The target was a DNA-binding CsgD family transcriptional regulator from Pseudonocardiaceae.

Target sequence, possibly a single domain of the protein: MTDTYVVLAKRWKRGWELHVEGVGVTQANTLSKAEAVAREYIAFALDLEDENSFEVDVVPQLDAKLAEQVRSARADVRDAERRQREAAAKQREVAKKLGTSGLSGREIAAVLGLTPQRVSQLIGGSARK

Starting nanobody, numbered sequentially along the chain: QVQLAESGGGLVQPGGSLRLSCSASGGFDDFYNGGWYRQAPGKQRELVASIFEGGDIYTNYADSVKGRFTISRDNVEKRVYLEMNNLKPEDTAVYYCNASVEEKFYWGQGTQVTVSS

Here is the predicted structure of the unmutated complex.
Amino acid sequence: MTDTYVVLAKRWKRGWELHVEGVGVTQANTLSKAEAVAREYIAFALDLEDENSFEVDVVPQLDAKLAEQVRSARADVRDAERRQREAAAKQREVAKKLGTSGLSGREIAAVLGLTPQRVSQLIGGSARK
Amino acid sequence: QVQLAESGGGLVQPGGSLRLSCSASGGFDDFYNGGWYRQAPGKQRELVASIFEGGDIYTNYADSVKGRFTISRDNVEKRVYLEMNNLKPEDTAVYYCNASVEEKFYWGQGTQVTVSS
Repeated sequence: MTDTYVVLAKRWKRGWELHVEGVGVTQANTLSKAEAVAREYIAFALDLEDENSFEVDVVPQLDAKLAEQVRSARADVRDAERRQREAAAKQREVAKKLGTSGLSGREIAAVLGLTPQRVSQLIGGSARK
Repeated sequence: QVQLAESGGGLVQPGGSLRLSCSASGGFDDFYNGGWYRQAPGKQRELVASIFEGGDIYTNYADSVKGRFTISRDNVEKRVYLEMNNLKPEDTAVYYCNASVEEKFYWGQGTQVTVSS
């Protein structure tokens, strides 16, 4: 398992305090930089060779209700992305089977309800005779 | 441009005390954090103590030094201190300070602490 460092991001007047248990506290000017700053800080403070050998989970300090809403929204996005990847994999597999059955890229697009451009992206190029 | 310099190391007997100082220079206004780390020969560098002053003051200590070491800072002089009491042979190491300035991290060159009878 990859180690995960939980970083509590606490708002203060000059930015975001980044509290990392067992490592220390640093700060980032904006929340959007918090993960990158925390990752660099953790690797630097612990003298780790590969700052990609661990995960960083930045958790903003919010009231409990808003925090739950944020968590739920992020989970929904992750699930949607996963379903999209699974659907694309299905389309790619079927497009390849249709190609080996002799259909052209334009015919494959018509069968799958896609544009010819999208079919080309799925199978990595135009179908050739 | 930011430079950190450690001082205050030396040879001390078990049970003794030392005060390390880390000074920061380089034309910056804000100095919110600092930390002390140590490295014995053949070992990885490890956290000793860290301090951050944002809205409140936050300190963090390695379990092995709690109750014996105290970290502090002086924002006017741009210094971070480590008071080391009741020193033990296992505290022997090169002690490094670090700090973050404008989201960048800096190490000092280190100061040797040797605890030996």

All structures and changes in binding described here were predicted, not measured.

The takeaway for the first variant, Y106F, was that predicted binding held steady. Tyr106, in the binder's CDR3, had only grazed target Phe44, and phenylalanine made no lasting contact, so the hydroxyl appeared to contribute little. The starting sequence remained the working design.

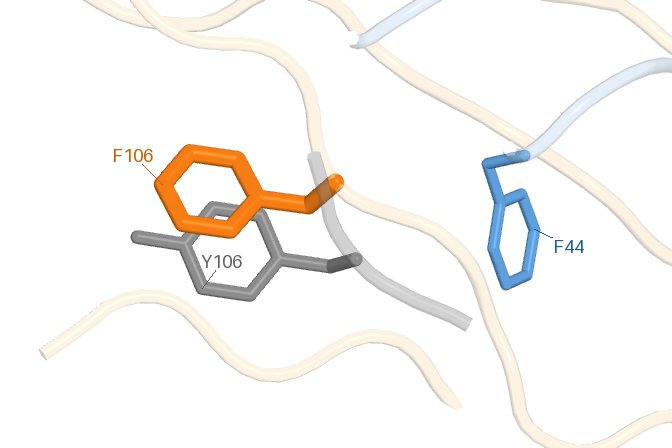
Y106F is shown beside target Phe44, with the old side chain in gray, the new one in orange and the target in blue. Each close-up shows one of several predicted models, with close polar atoms joined by dashes; the text goes by what most predictions agree on, which may be fewer bonds.

The CDR2 mutation E53S was expected to leave the strength of the complex essentially unchanged. Binder Glu53 had brushed against target Trp12, whereas serine found no stable partner. Elsewhere, binder Phe105 came to rest against target Thr26, without evident benefit. The mutation was not kept.

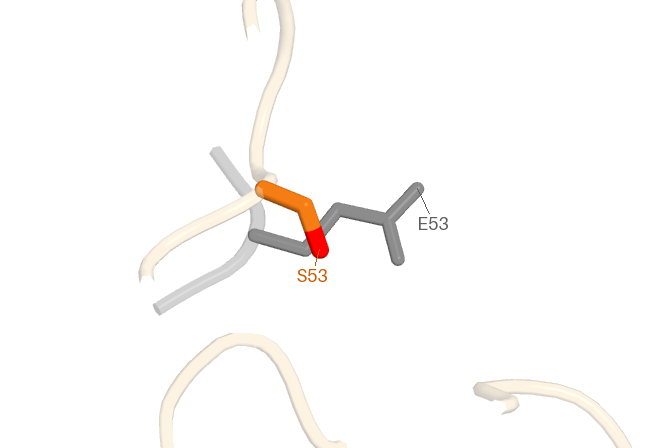
E53S is shown with no target residue near enough to be drawn.

If tested, F52I would be expected to fall behind the working design. Phe52, also in CDR2, lay against target Trp12, Glu17, Val25, Thr26 and Gln27, but with isoleucine the binder could not be placed reliably. Although there were no new contacts to compare, the result suggested that a branched aliphatic group could not replace the broad, flat ring. Phenylalanine was retained.

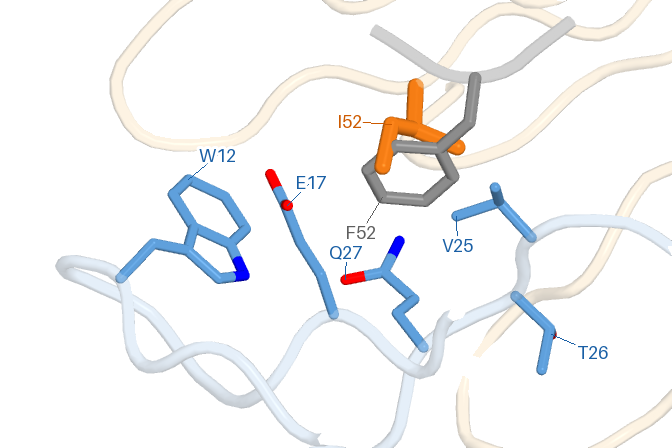
F52I is shown among target Trp12, Glu17, Val25, Thr26 and Gln27.

For S50H, the computed verdict was that binding stayed about the same. Ser50 in CDR2 had been in marginal contact with target Gly24 and Val25. The larger histidine packed against Val25 and hydrogen-bonded to its backbone, but binder Leu47 lost its packing with target Val23. Gain and loss may have cancelled, and serine stayed.

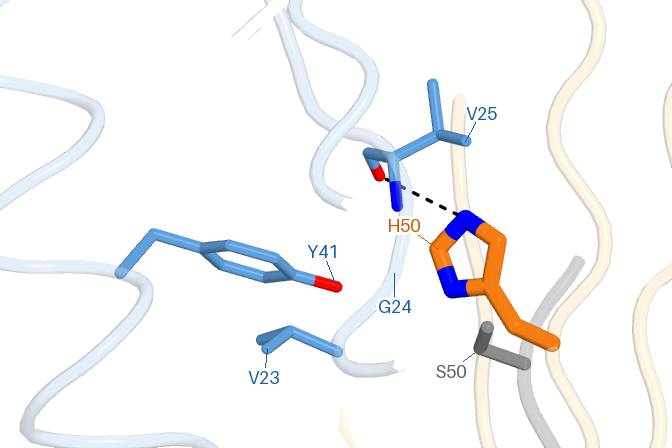
S50H is shown with target Val23, Gly24, Val25 and Tyr41.

Y106I was predicted neither to strengthen nor to weaken the complex. Like phenylalanine before it, isoleucine gave up the tyrosine's faint contact with target Phe44, while neighbouring binder Phe105 gained packing against target Thr26. Tolerance of both replacements suggested that position 106 was peripheral to the interface. The working design was unchanged.

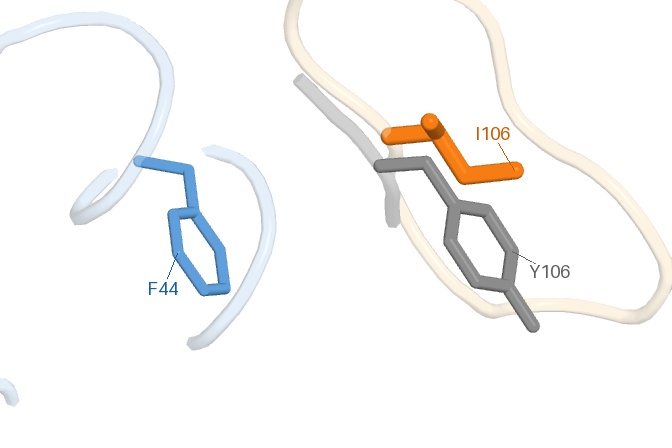
Y106I is shown next to target Phe44.

In a comparison with the working design, G55S was expected to come out ahead. Gly55 in CDR2 had bonded to target Glu17 through its backbone. Serine preserved that hydrogen bond and added one from its side chain, and binder Tyr58 also bonded to Glu17. Hydroxyl donors suit a carboxylate, which plausibly accounted for the gain. G55S was carried forward.

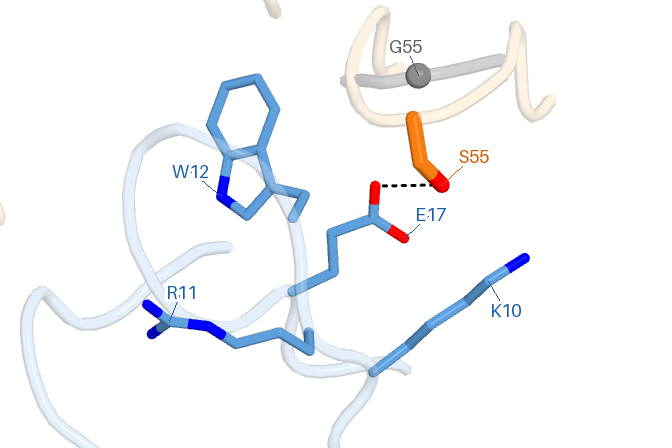
G55S is shown with target Lys10, Arg11, Trp12 and Glu17.

The upshot of F105H was an improvement in predicted binding. Phe105 in CDR3 had packed against Glu40, Tyr41 and Phe44 on a target helix. Histidine packed against Val37 and Tyr41 of that helix and hydrogen-bonded to target Thr26 and Glu40, suggesting that this partly polar site preferred a ring able to donate and accept hydrogen bonds. In addition, binder Asn33 and Gln44 bonded to the backbones of target Val25 and Leu46, respectively, and binder Arg45 met target Ala45. The mutation joined G55S in the working design.

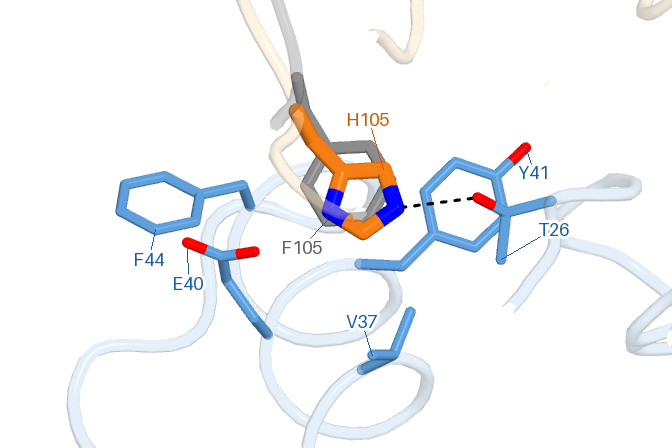
F105H is shown among target Thr26, Val37, Glu40, Tyr41 and Phe44.

F52Y was expected to weaken the complex. Tyrosine kept the phenylalanine's contacts with target Glu17 and Val25 but lost those with Trp12, Thr26 and Gln27. Binder Tyr58 also disengaged from target Glu17, although binder Ser55 gained contact with target Trp12. The added hydroxyl may have prevented the ring from seating as before, so aromatic character alone seemed insufficient. The variant was set aside.

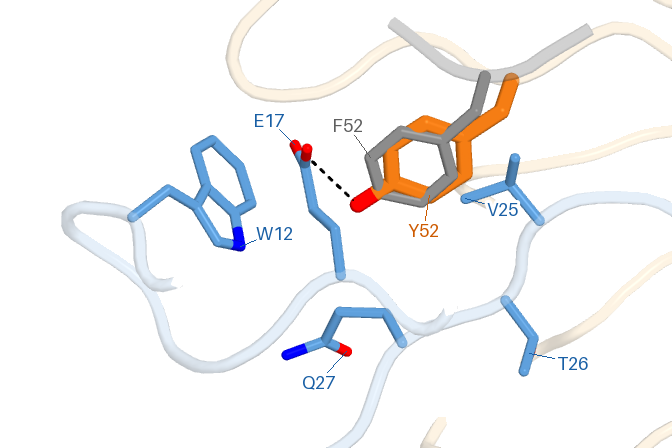
F52Y is shown with target Trp12, Glu17, Val25, Thr26 and Gln27.

Put to the test, S55D would be predicted to outperform the working design. In place of the serine's hydrogen bonds to target Glu17, aspartate lay against target Trp12 and Lys13 and bonded to the Lys13 backbone. Binder Glu103 gained contact with target Val37, while binder Arg45, Tyr58 and Trp107 lost interactions with target Phe44, Glu17 and Tyr41, respectively. Engaging the target loop may have outweighed these losses, though the contacts did not clearly explain the balance. Asp55 replaced Ser55 in the working design.

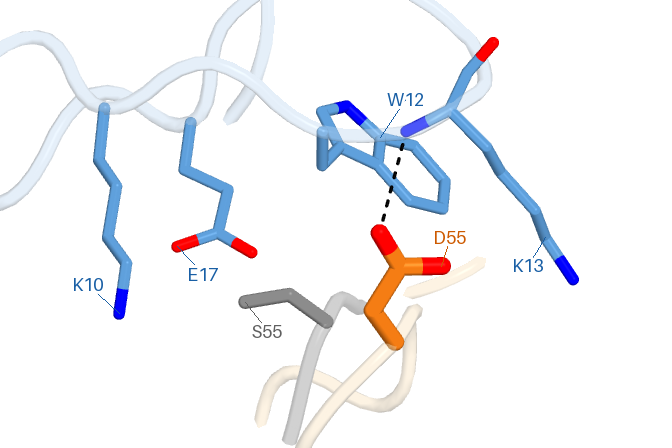
S55D is shown beside target Lys10, Trp12, Lys13 and Glu17.

The conclusion for F52A was that modelled binding deteriorated sharply. Of the target surface that phenylalanine had covered, alanine reached only Val25, and the binder shifted position. Its Tyr32 moved onto target Val25 and Thr26, and its Asn33 bonded to Thr26, but framework Tyr37 lost its interactions with target Val23, Tyr41 and Ala45. The ring therefore appeared to help orient the whole nanobody, and it was kept.

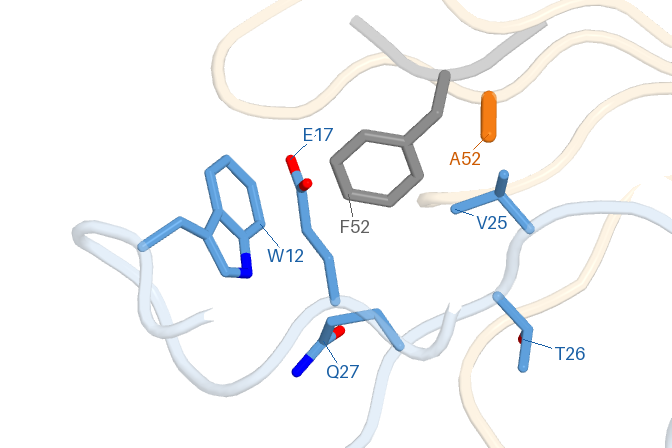
F52A is shown against target Trp12, Glu17, Val25, Thr26 and Gln27.

The CDR3 mutation E103V was predicted to loosen the complex. Glutamate had formed a salt bridge with target Lys33, bonded to the backbone of target Asn29 and packed against target Ala28, Asn29 and Val37. Valine, probably too short and nonpolar to substitute, merely skimmed target Asn29 and Glu40. Binder Arg45 recovered its bond to the backbone of target Phe44, but this did not compensate, and the mutation was dropped.

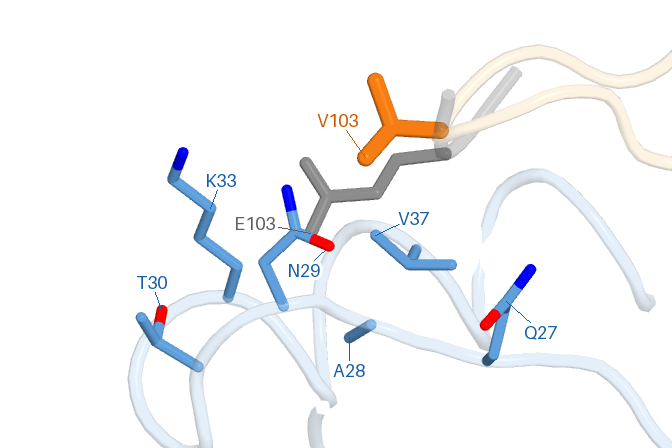
E103V is shown with target Gln27, Ala28, Asn29, Thr30, Lys33 and Val37.

Set against the working design, E103Y was expected to rank higher. Tyrosine gave up the salt bridge with target Lys33, but lay along target Gln27, Ala28 and Asn29 and hydrogen-bonded to the backbone of target Arg14. Binder Ser100 traded its bond to target Thr26 for one from its own backbone to Gln27, and binder Asn33 lost its bond to target Val25. In the framework, Gln39 met target Asp47 and Arg45 bonded to the backbone of target Phe44. A broad ring with a polar tip seemed to offer more here than charge pairing, and E103Y was adopted.

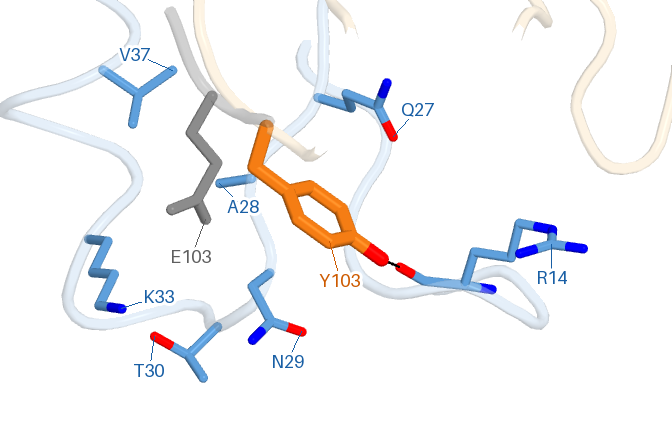
E103Y is shown with target residues including Arg14, Gln27, Ala28, Asn29 and Lys33.

For G54V, the result was a large fall in predicted binding. Gly54 in CDR2 had lightly touched target Trp12 and Glu17. Valine packed against Trp12, but binder Tyr32, Gln39 and Ser100 lost interactions with target Arg14, Asp47 and Gln27, respectively. Glycine permits backbone conformations that valine disfavours, so strain or crowding in the loop may have disturbed the wider interface. Glycine was retained.

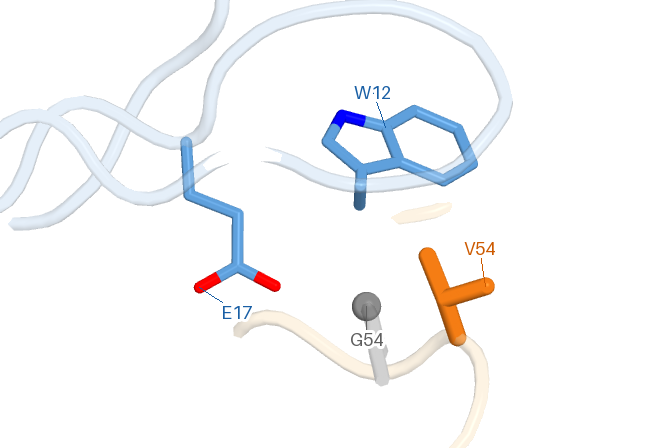
G54V is shown beside target Trp12 and Glu17.

Y103M was expected to make the complex weaker. Methionine preserved the packing along target Gln27, Ala28 and Asn29, but not the tyrosine's bond to the backbone of target Arg14. Binder Ser100 lost its hydrogen bonds to target Gln27 and binder Gln39 its packing with target Asp47, although binder Asn33 regained its bond to target Val25. Together with the valine result, this suggested that position 103 benefited from a polar contact as well as packing. Tyr103 stayed.

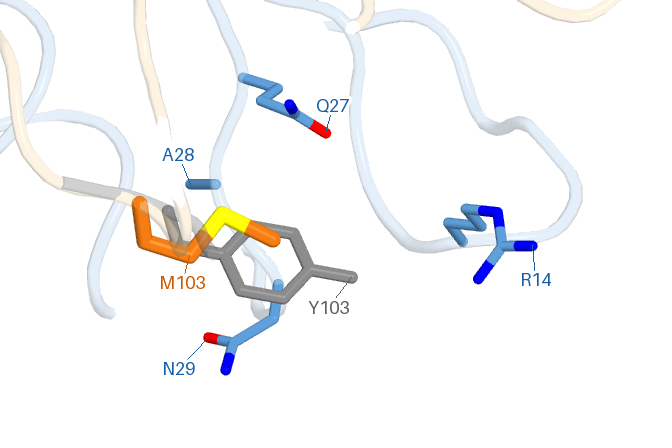
Y103M is shown with target Arg14, Gln27, Ala28 and Asn29.

If tested, F52L would be expected to trail the working design by a wide margin. Leucine still touched target Glu17 and Val25 but no longer covered Trp12, Thr26 or Gln27. Binder Ser100 also lost its hold on target Gln27. New contacts from binder Asn33 to target Gln27, and from binder Ser50 to target Gly24 and Val25, did not make up the difference. As with the other replacements, the likely cause was loss of phenylalanine's particular shape, and the mutation was not kept.

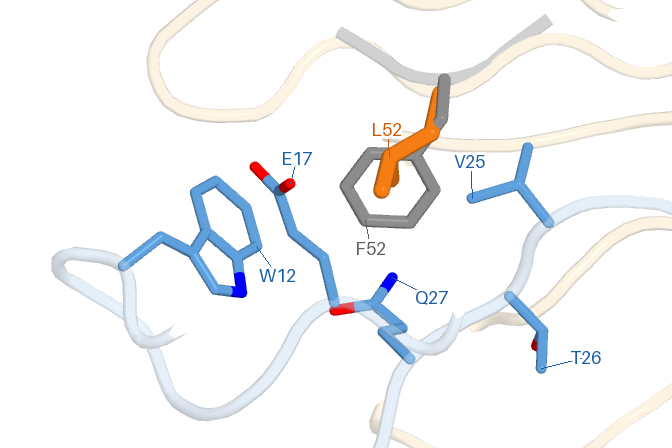
F52L is shown among target Trp12, Glu17, Val25, Thr26 and Gln27.

The best design overall carried G55D (reached through serine), E103Y and F105H. It was predicted to bind far better than the starting nanobody, and its interface was modelled with confidence.

Final sequence: QVQLAESGGGLVQPGGSLRLSCSASGGFDDFYNGGWYRQAPGKQRELVASIFEGDDIYTNYADSVKGRFTISRDNVEKRVYLEMNNLKPEDTAVYYCNASVEYKHYWGQGTQVTVSS

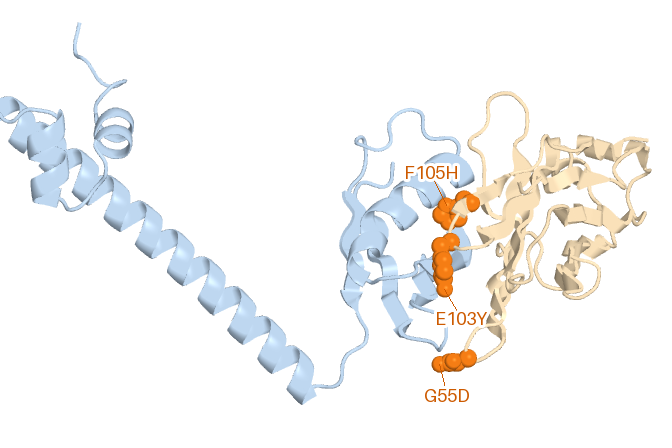
The whole final complex is shown with the target in pale blue, the binder in pale orange and the side chains that differ from the start as orange spheres.

Taken together, the predictions favoured a binder with phenylalanine at position 52, covering target Trp12, Glu17 and the strand from Val25 to Gln27, and with glycine nearby at 54. Aspartate was the best residue tried at 55. In the final model it packed against target Trp12 and bonded through its backbone to target Glu17, although it also brought a like charge close to that glutamate. In CDR3, the preference was for rings that both packed and hydrogen-bonded: Tyr103 reaching the backbone of target Arg14, and His105 bridging target Thr26 and Glu40. Binder Tyr32, Tyr58 and Ser100 supplied further contacts, and framework Tyr37, Arg45 and Trp107 met the target helix, but none of these was itself varied.

The predictions argued against aliphatic residues or tyrosine at binder position 52, valine at 54, and valine or methionine at 103, while the mutations tried at 50, 53 and 106 made little difference. Above all, they favoured leaving the fit of Phe52 and Gly54 intact and surrounding it with side chains that combined packing with hydrogen bonding.